# Interface replacements in an antibody Fv modelled against 8-oxo-dGTP diphosphatase

The target was 8-oxo-dGTP diphosphatase from Sporomusa, possibly represented by a single domain. The site combined a glutamate-rich helical segment with neighbouring strands and loops bearing basic and hydrophobic side chains.

Target sequence: MKEVVAGLIKKNNKLLITRRTFPPELNGKWEFPGGKIEKNETPQQGLEREIFEELSMRVCAREHFMSVRHQHSRGPINLLFYWAEWVEGDAVLTDHDMFAWVDIHELNQYDLAPADAAVAQSLQIVSE

Starting Fv: VH: QVQLQQSRAELARPGASVKMSCKASGYGSNNSTIQWVKQRPGQALEWIGYINIVVSYSKNNQKFKDKATLTADKSSSTAYMQLSSLTSDDSAVYYCARKLLINIYWGQGTTLTVSS VL: DIVLTQSPAILSVTPGDSVSLSCRASQSDDDDLHWYQQRSHESPRLLITYVDYRMSGIPSRFSGNGSGTDFTLNINSVETEDFGMYFCQQSYNRRSTFGGGTKLEIK

Predicted structure:
Amino acid sequence: MKEVVAGLIKKNNKLLITRRTFPPELNGKWEFPGGKIEKNETPQQGLEREIFEELSMRVCAREHFMSVRHQHSRGPINLLFYWAEWVEGDAVLTDHDMFAWVDIHELNQYDLAPADAAVAQSLQIVSE
Amino acid sequence: QVQLQQSRAELARPGASVKMSCKASGYGSNNSTIQWVKQRPGQALEWIGYINIVVSYSKNNQKFKDKATLTADKSSSTAYMQLSSLTSDDSAVYYCARKLLINIYWGQGTTLTVSS
Amino acid sequence: DIVLTQSPAILSVTPGDSVSLSCRASQSDDDDLHWYQQRSHESPRLLITYVDYRMSGIPSRFSGNGSGTDFTLNINSVETEDFGMYFCQQSYNRRSTFGGGTKLEIK
């Protein structure tokens, strides 16, 4: 099973989400940014590297929040959601067309991808 | 309009160094990641590495770690590649490319000829 | 590194023929596999990205398929402008390699 890490990246009590343009079924869907974990990386190391490479931001990965198993057209994937703190840098888009820093209570205003929507719901329950 | 403009053809002697450039323009040019690729005449493309212009972070193909040095100038949206200790094997066309979303934009190529 | 092996090296056809070009990866590239056309003295042109997604402006006679380690570029009814070199590329973990290419030439 493939493992993908995603970050609940916190800056000034807001979380970073980014909008996808590919694949076509996810065009216009918002997600928490992340990527594939490389061999010999912890999920935290993978998250920090992916955010730096993808968004030109430095973050400090923290603890695991939750995992979501998703049946992808190319097989099952395990999405690992980790807390992270923003350290420095402004988000620079390469693979996404938009980003937003969003309060947890406003995440439901965004068209999140299915796995990310489930995480957003859990975040709202925990923060109440 | 996204565009990559590469520096002019180079002629060099064995043992010398050359530095070529790739200037990005158009949407998001000041925050680009630039790929570098080598192609000898009649041969396959070889990936050299990439550089993120914003933070000057680069990653090289291990094959080129002692051959190619990637740098960038954020203010001019320009990536540079320096090739050192030139040999005839370095004679090739060198391309830069920029991925933006799912699209990729190629420079026109810089021809390097190394001859005694 | 993931090695990409393209076959055949040369494919001689008459315009109107339909062809398939093979690219085999030494290990899974997680379908991060792309197809390029390169005409003489030109920069590469991206045809197909992520195995089967045809880029805007690319004629529908081009299609891609495959998964894992075995990938194919299909050209249905080759036209005279299609002759040239075709390369596959993988970019798994942001580290790229290219195949050796297939030359599509007129018979």

All structures and binding outcomes were predictions, with no experimental measurement behind them. Numbering ran sequentially along each chain rather than following an antibody scheme. Binder residues are labelled VH or VL, and unlabelled residues belong to the target.

In the starting model, CDR-H2 lay against Phe52, Glu53 and Ser56, while CDR-H3 met the stretch from Thr94 to Asp97 and shared Phe22 with CDR-L2. CDR-L1 faced Lys2, Lys36 and Arg74, and CDR-L3 reached Lys36, Glu38, Glu50 and Glu53. Each variant was compared with the parent sequence, the best design up to that point.

## VH Y50A and VL Y53W

Predicted binding was much weaker with VH Y50A and VL Y53W. VH Tyr50 had hydrogen-bonded to Glu53, and VL Tyr53 had rested against Phe22 and Pro24. Alanine could not supply that bond, and tryptophan may have been too bulky, but no reliable pose emerged to distinguish these explanations.

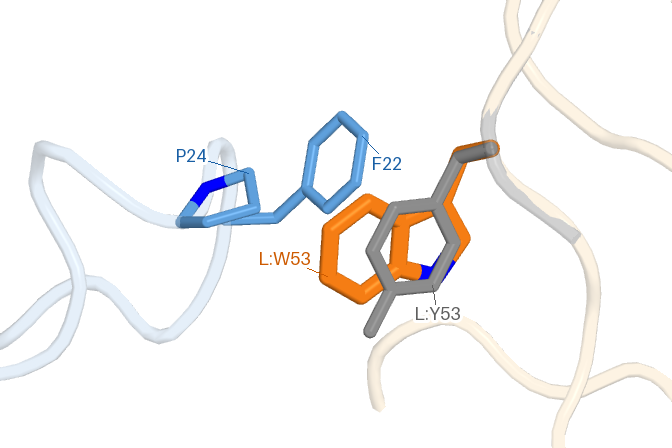
VL Y53W is overlaid on the parent pose beside Phe22 and Pro24, with the old side chain gray, the new one orange and target residues blue. Only one of the repeated predictions is pictured each time, with dashes for its possible hydrogen bonds; the description keeps to bonds found in a majority of the models.

## VH L101Y and VL R94F

The calculation strongly disfavored VH L101Y with VL R94F, and left the binding mode uncertain. VH Leu101 had formed a backbone hydrogen bond with Thr94 and packed along Asp95, His96 and Asp97, where tyrosine might have fitted poorly. Phenylalanine could not reproduce the salt bridges from VL Arg94 to Glu50 and Glu53.

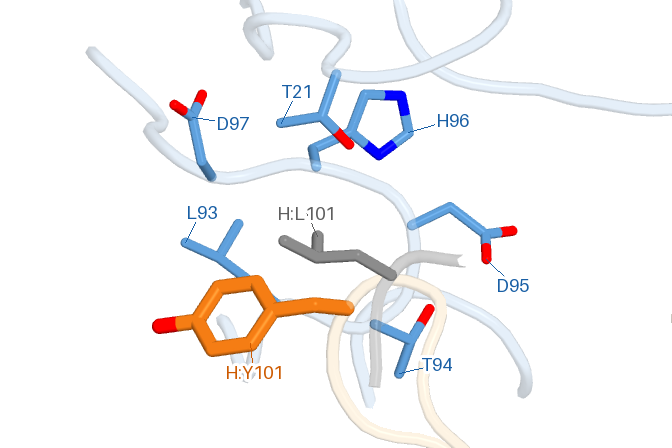
VH L101Y is shown with Thr21 and the stretch from Leu93 to Asp97.

## VH I102G and VL N93T

Combining VH I102G with VL N93T was expected to hurt considerably. VH Ile102 had packed against Phe22 and VL Asn93 against Glu38, but the variant could not be placed with confidence. Glycine removed a hydrophobic side chain and may have loosened CDR-H3, although the branched threonine could also have contributed.

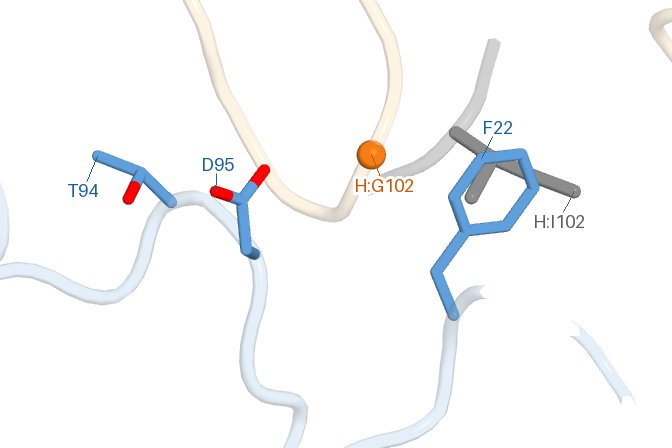
VH I102G is shown with Phe22, Thr94 and Asp95.

## VH N52E and VL D31F

VH N52E and VL D31F gave far weaker predicted binding and no dependable model of the complex. The parent had a hydrogen bond from VH Asn52 to Ser56 and a salt bridge from VL Asp31 to Arg74. Glutamate plausibly brought unwelcome charge near the acidic helix, while phenylalanine removed the charge complementing Arg74.

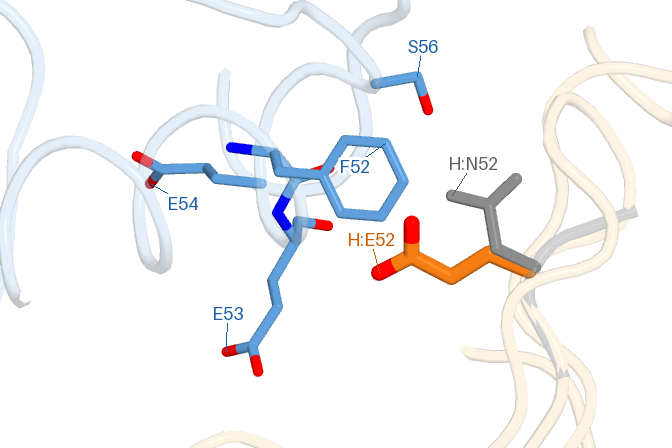
VH N52E is overlaid on the parent pose near Phe52, Glu53, Glu54 and Ser56.

## VL Y50W and VL Y53D

The pair VL Y50W and VL Y53D was heavily disfavored by the calculation. Both CDR-L2 tyrosines had contacted Phe22, with VL Tyr53 also covering Pro24. No convincing pose remained, perhaps because enlarging one ring and exchanging the other for a carboxylate spoiled the fit to this nonpolar patch.

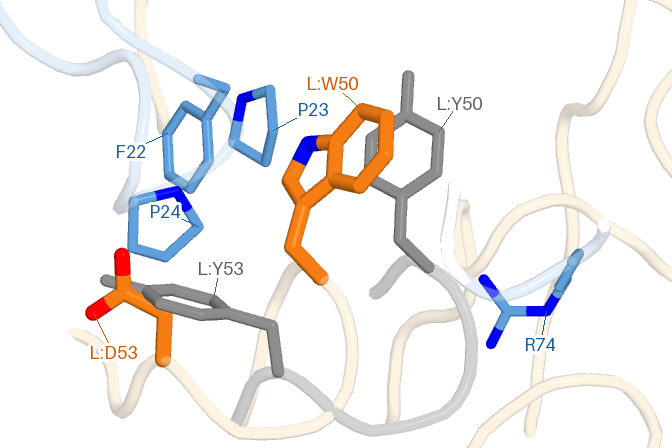
VL Y50W and VL Y53D are shown with Phe22, Pro23, Pro24 and Arg74.

## VH N31K and VL N93H

Predicted binding was stronger with VH N31K and VL N93H. VH Lys31 packed against Val92, as the asparagine had, while VL His93 kept the Glu38 contact and also touched Lys36. The ring's broader surface may have helped, although the two replacements were not separated. Both were carried into the parent sequence.

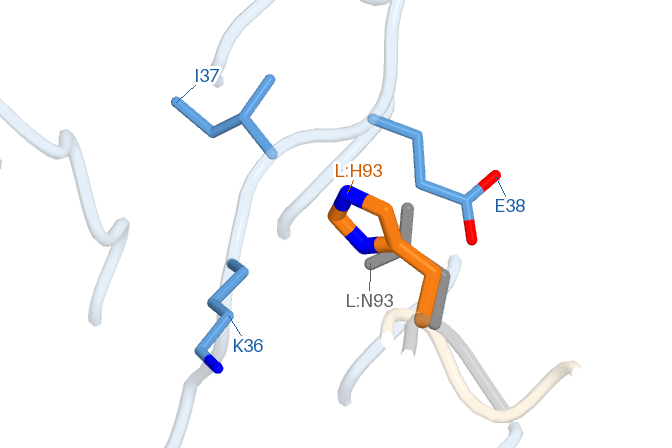
VL N93H is shown with Lys36, Ile37 and Glu38.

## VH I102V and VL Y92L

The calculation favored VH I102V together with VL Y92L, and this variant became the parent sequence. Valine preserved the isoleucine's packing against Phe22. VL Tyr92 had only grazed Lys36 in the parent model, and leucine did likewise. The contacts therefore offered no explanation for the gain.

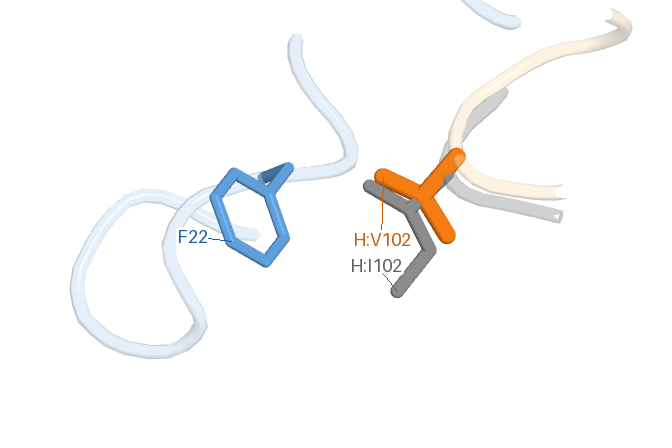
VH I102V is shown beside Phe22.

## VH V102I and VL H93F

VH V102I with VL H93F was expected to help, and both were retained. The restored isoleucine still met Phe22. VL His93 had contacted only Glu38 in the parent model, whereas phenylalanine spanned Lys36, Ile37 and Glu38, and VL Asp30 gained packing against Lys36. Meanwhile, VH Tyr57 lost contact with Glu53, and VH Lys59 gave up both a Glu38 salt bridge and its proximity to the like-charged Arg49. Extra nonpolar surface at either replaced position could have accounted for the improvement.

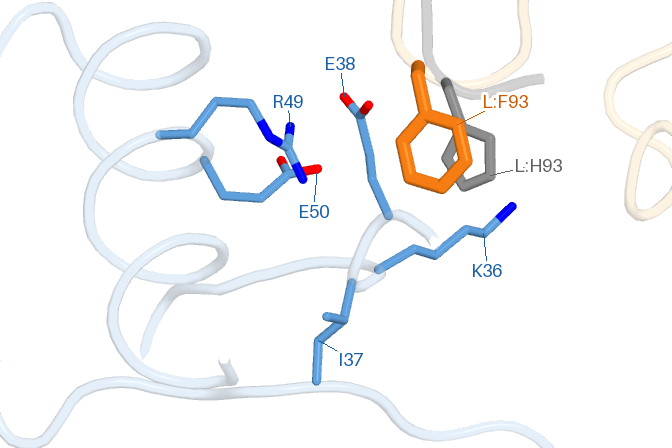
VL H93F is shown with Lys36, Ile37, Glu38, Arg49 and Glu50.

## VH G28N and VL F93H

Predicted binding was essentially unchanged by VH G28N and VL F93H, so the parent sequence was kept. VH position 28 made no consistent target contact with either residue. Histidine retained only the Glu38 contact, VL Asp30 lost its Lys36 packing, and VH Tyr57 regained Glu53. Either ring thus appeared acceptable at VL position 93, suggesting that the preceding gain may have owed something to VH Ile102.

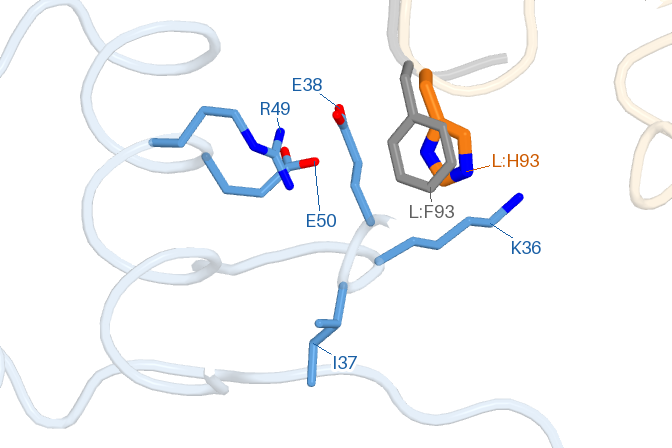
VL F93H is shown with Lys36, Ile37, Glu38, Arg49 and Glu50.

## VL F93H and VL S96W

With VL F93H and VL S96W, predicted binding became much weaker and the pose was unresolved. VL Phe93 had covered Lys36 through Glu38, whereas VL Ser96 had no stable target contact. Since histidine had just been tolerated, tryptophan was the likelier cause, possibly through crowding of CDR-L3.

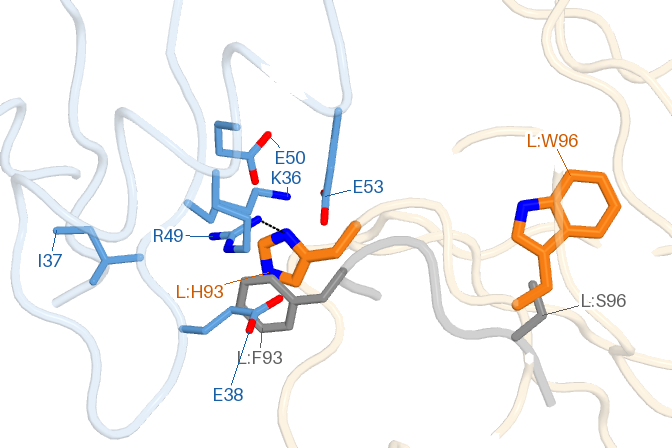
VL F93H and VL S96W are shown with Lys36, Ile37, Glu38, Arg49, Glu50 and Glu53.

## VH Y57S and VL R94N

VH Y57S and VL R94N were strongly disfavored by the calculation. Serine still touched Phe52, although it offered less surface than tyrosine. VL Asn94 hydrogen-bonded to Glu53 in place of the arginine's salt bridges to Glu50 and Glu53. Removing the like charge near Arg49 apparently did not compensate for these losses.

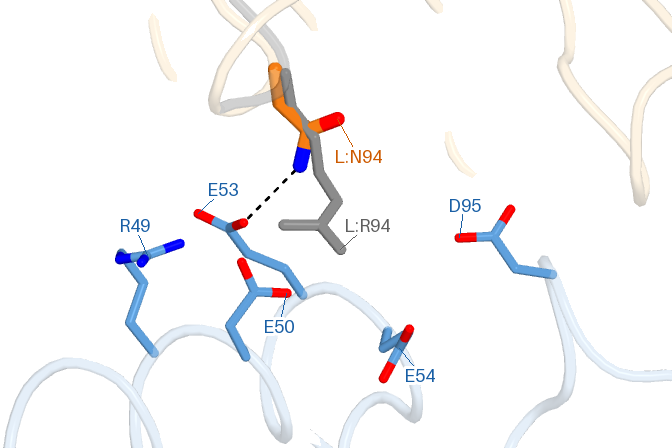
VL R94N is shown with Arg49, Glu50, Glu53, Glu54 and Asp95.

## VL D31E and VL R94Y

A large loss of binding was predicted for VL D31E with VL R94Y, and no trustworthy pose was obtained. Glutamate kept the charge that had paired with Arg74, though on a longer side chain. Tyrosine removed the charge facing Glu50 and Glu53, arguably the more disruptive change, but neither replacement was tested alone.

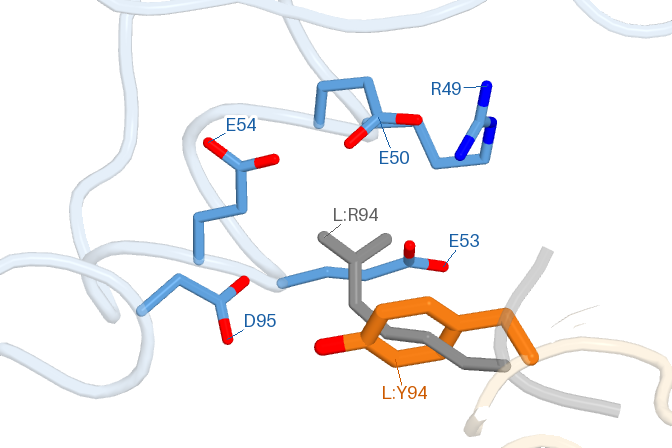
VL R94Y is shown with Arg49, Glu50, Glu53, Glu54 and Asp95.

## VL Y50P and VL F93M

Introducing VL Y50P and VL F93M was expected to hurt severely. The original rings had packed against Phe22 and the Lys36 to Glu38 stretch, respectively. Proline may have distorted CDR-L2, and methionine lacked a flat aromatic face, but the complex was too uncertain to show either effect.

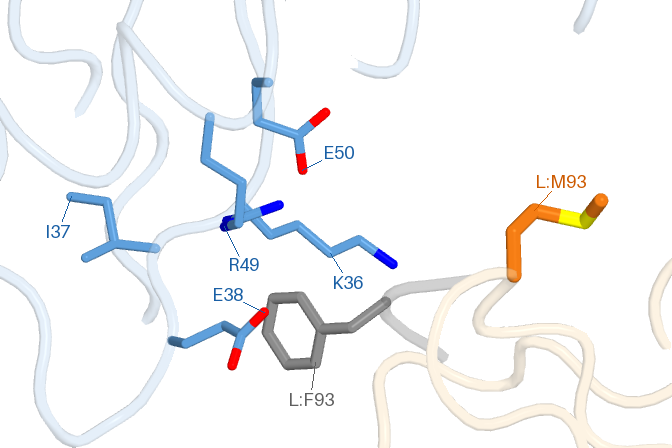
VL F93M is overlaid on the parent pose near Lys36, Ile37, Glu38, Arg49 and Glu50.

## VH I102L and VL Y53M

Predicted binding was far weaker for VH I102L with VL Y53M, which yielded no well-defined pose. Both original residues had contacted Phe22, and the tyrosine had also met Pro24. Because the replacements remained hydrophobic, shape probably mattered here, whether the branching of isoleucine or the ring of tyrosine.

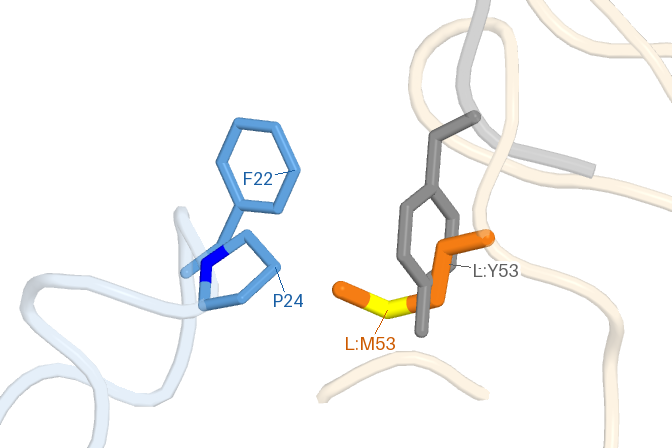
VL Y53M is shown with Phe22 and Pro24.

## VL D31Y and VL R94Y

The calculation weighed heavily against VL D31Y with VL R94Y. VL Tyr31 packed against Arg74, and VL Tyr94 packed against Glu53 and hydrogen-bonded to its backbone, but the salt bridges at both positions disappeared. The Fv shifted, pairing VH Lys99 with Asp95, VL Asp32 with Lys36 and VL Asp52 with Arg74. It also lost the VH Lys59 bridge to Glu53, along with packing of VH Val54 on Val92 and VL Asp30 on Lys36. The new ion pairs seemed poor substitutes for the original arrangement.

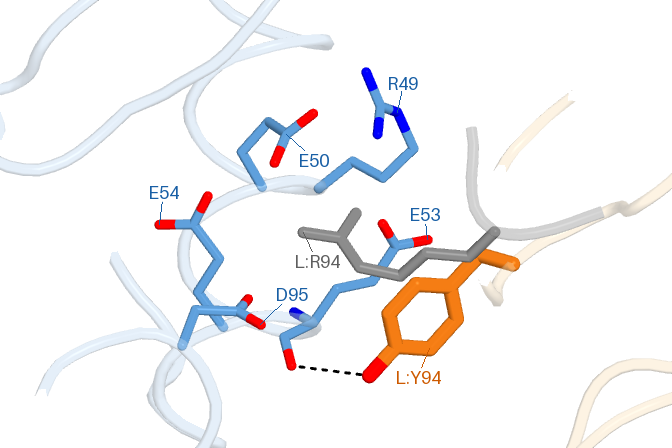
VL R94Y is shown with Arg49, Glu50, Glu53, Glu54 and Asp95.

## VL D30Q and VL F93M

VL D30Q and VL F93M made predicted binding much weaker. VL Asp30 had formed salt bridges with Lys2 and Lys36, whereas glutamine merely touched Lys2. Methionine kept the phenylalanine's contacts with Lys36 and Glu38 but lost Ile37. VH Tyr57 regained Glu53, and VH Lys59 again bridged to Glu38 while approaching Arg49. Loss of the aspartate's charge was a plausible cause, although methionine could have shared responsibility.

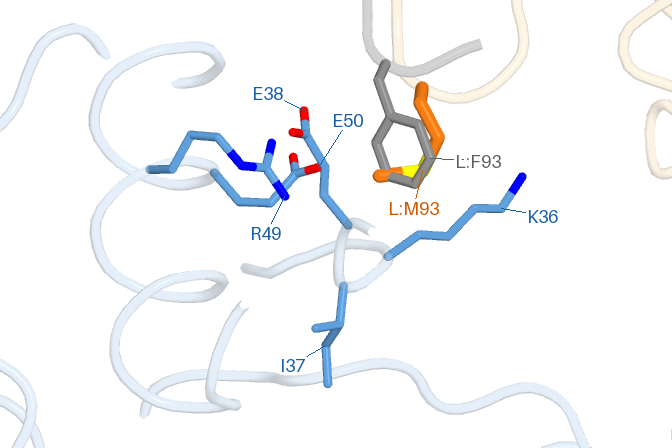
VL F93M is shown with Lys36, Ile37, Glu38, Arg49 and Glu50.

## The design carrying VH N31K, VL Y92L and VL N93F

The best design came from the VH V102I and VL H93F variant, and differed from the start by VH N31K, VL Y92L and VL N93F. Its predicted binding was much stronger than that of the starting Fv, and its interface was modelled with confidence.

Final Fv: VH: QVQLQQSRAELARPGASVKMSCKASGYGSNKSTIQWVKQRPGQALEWIGYINIVVSYSKNNQKFKDKATLTADKSSSTAYMQLSSLTSDDSAVYYCARKLLINIYWGQGTTLTVSS VL: DIVLTQSPAILSVTPGDSVSLSCRASQSDDDDLHWYQQRSHESPRLLITYVDYRMSGIPSRFSGNGSGTDFTLNINSVETEDFGMYFCQQSLFRRSTFGGGTKLEIK

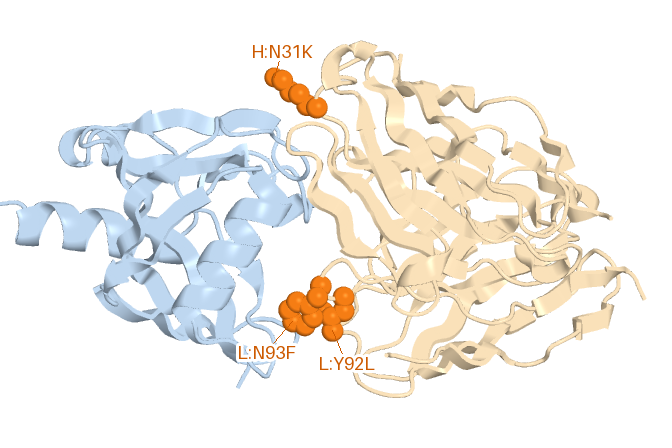
The whole final complex is shown with the target pale blue, the binder pale orange and side chains differing from the start as orange spheres.

## What the predictions favored at this site

The predictions favored matching charges: aspartates at VL positions 30 and 31 against Lys2, Lys36 and Arg74, and VL Arg94 against Glu50 and Glu53. VH Lys59 and VL Arg95 added salt bridges to Glu53 and Glu38, respectively.

Around Phe22, the preferred arrangement was VL Tyr50 and VL Tyr53 with a beta-branched isoleucine or valine at VH position 102. Phenylalanine or histidine suited VL position 93 beside Glu38. The best model also retained VH Leu101 against the Thr94 loop, VH Asn52 bonded to Ser56, and VH Val55 and VH Tyr57 against Phe52. VH Lys31 and VH Val54 covered Val92.

The calculation disfavored variants that neutralized VL Asp30, VL Asp31 or VL Arg94, replaced the CDR-L2 tyrosines or VH Tyr50, or put bulky rings at VH position 101 or VL position 96. Because replacements came in pairs, these preferences remained inferences about individual positions.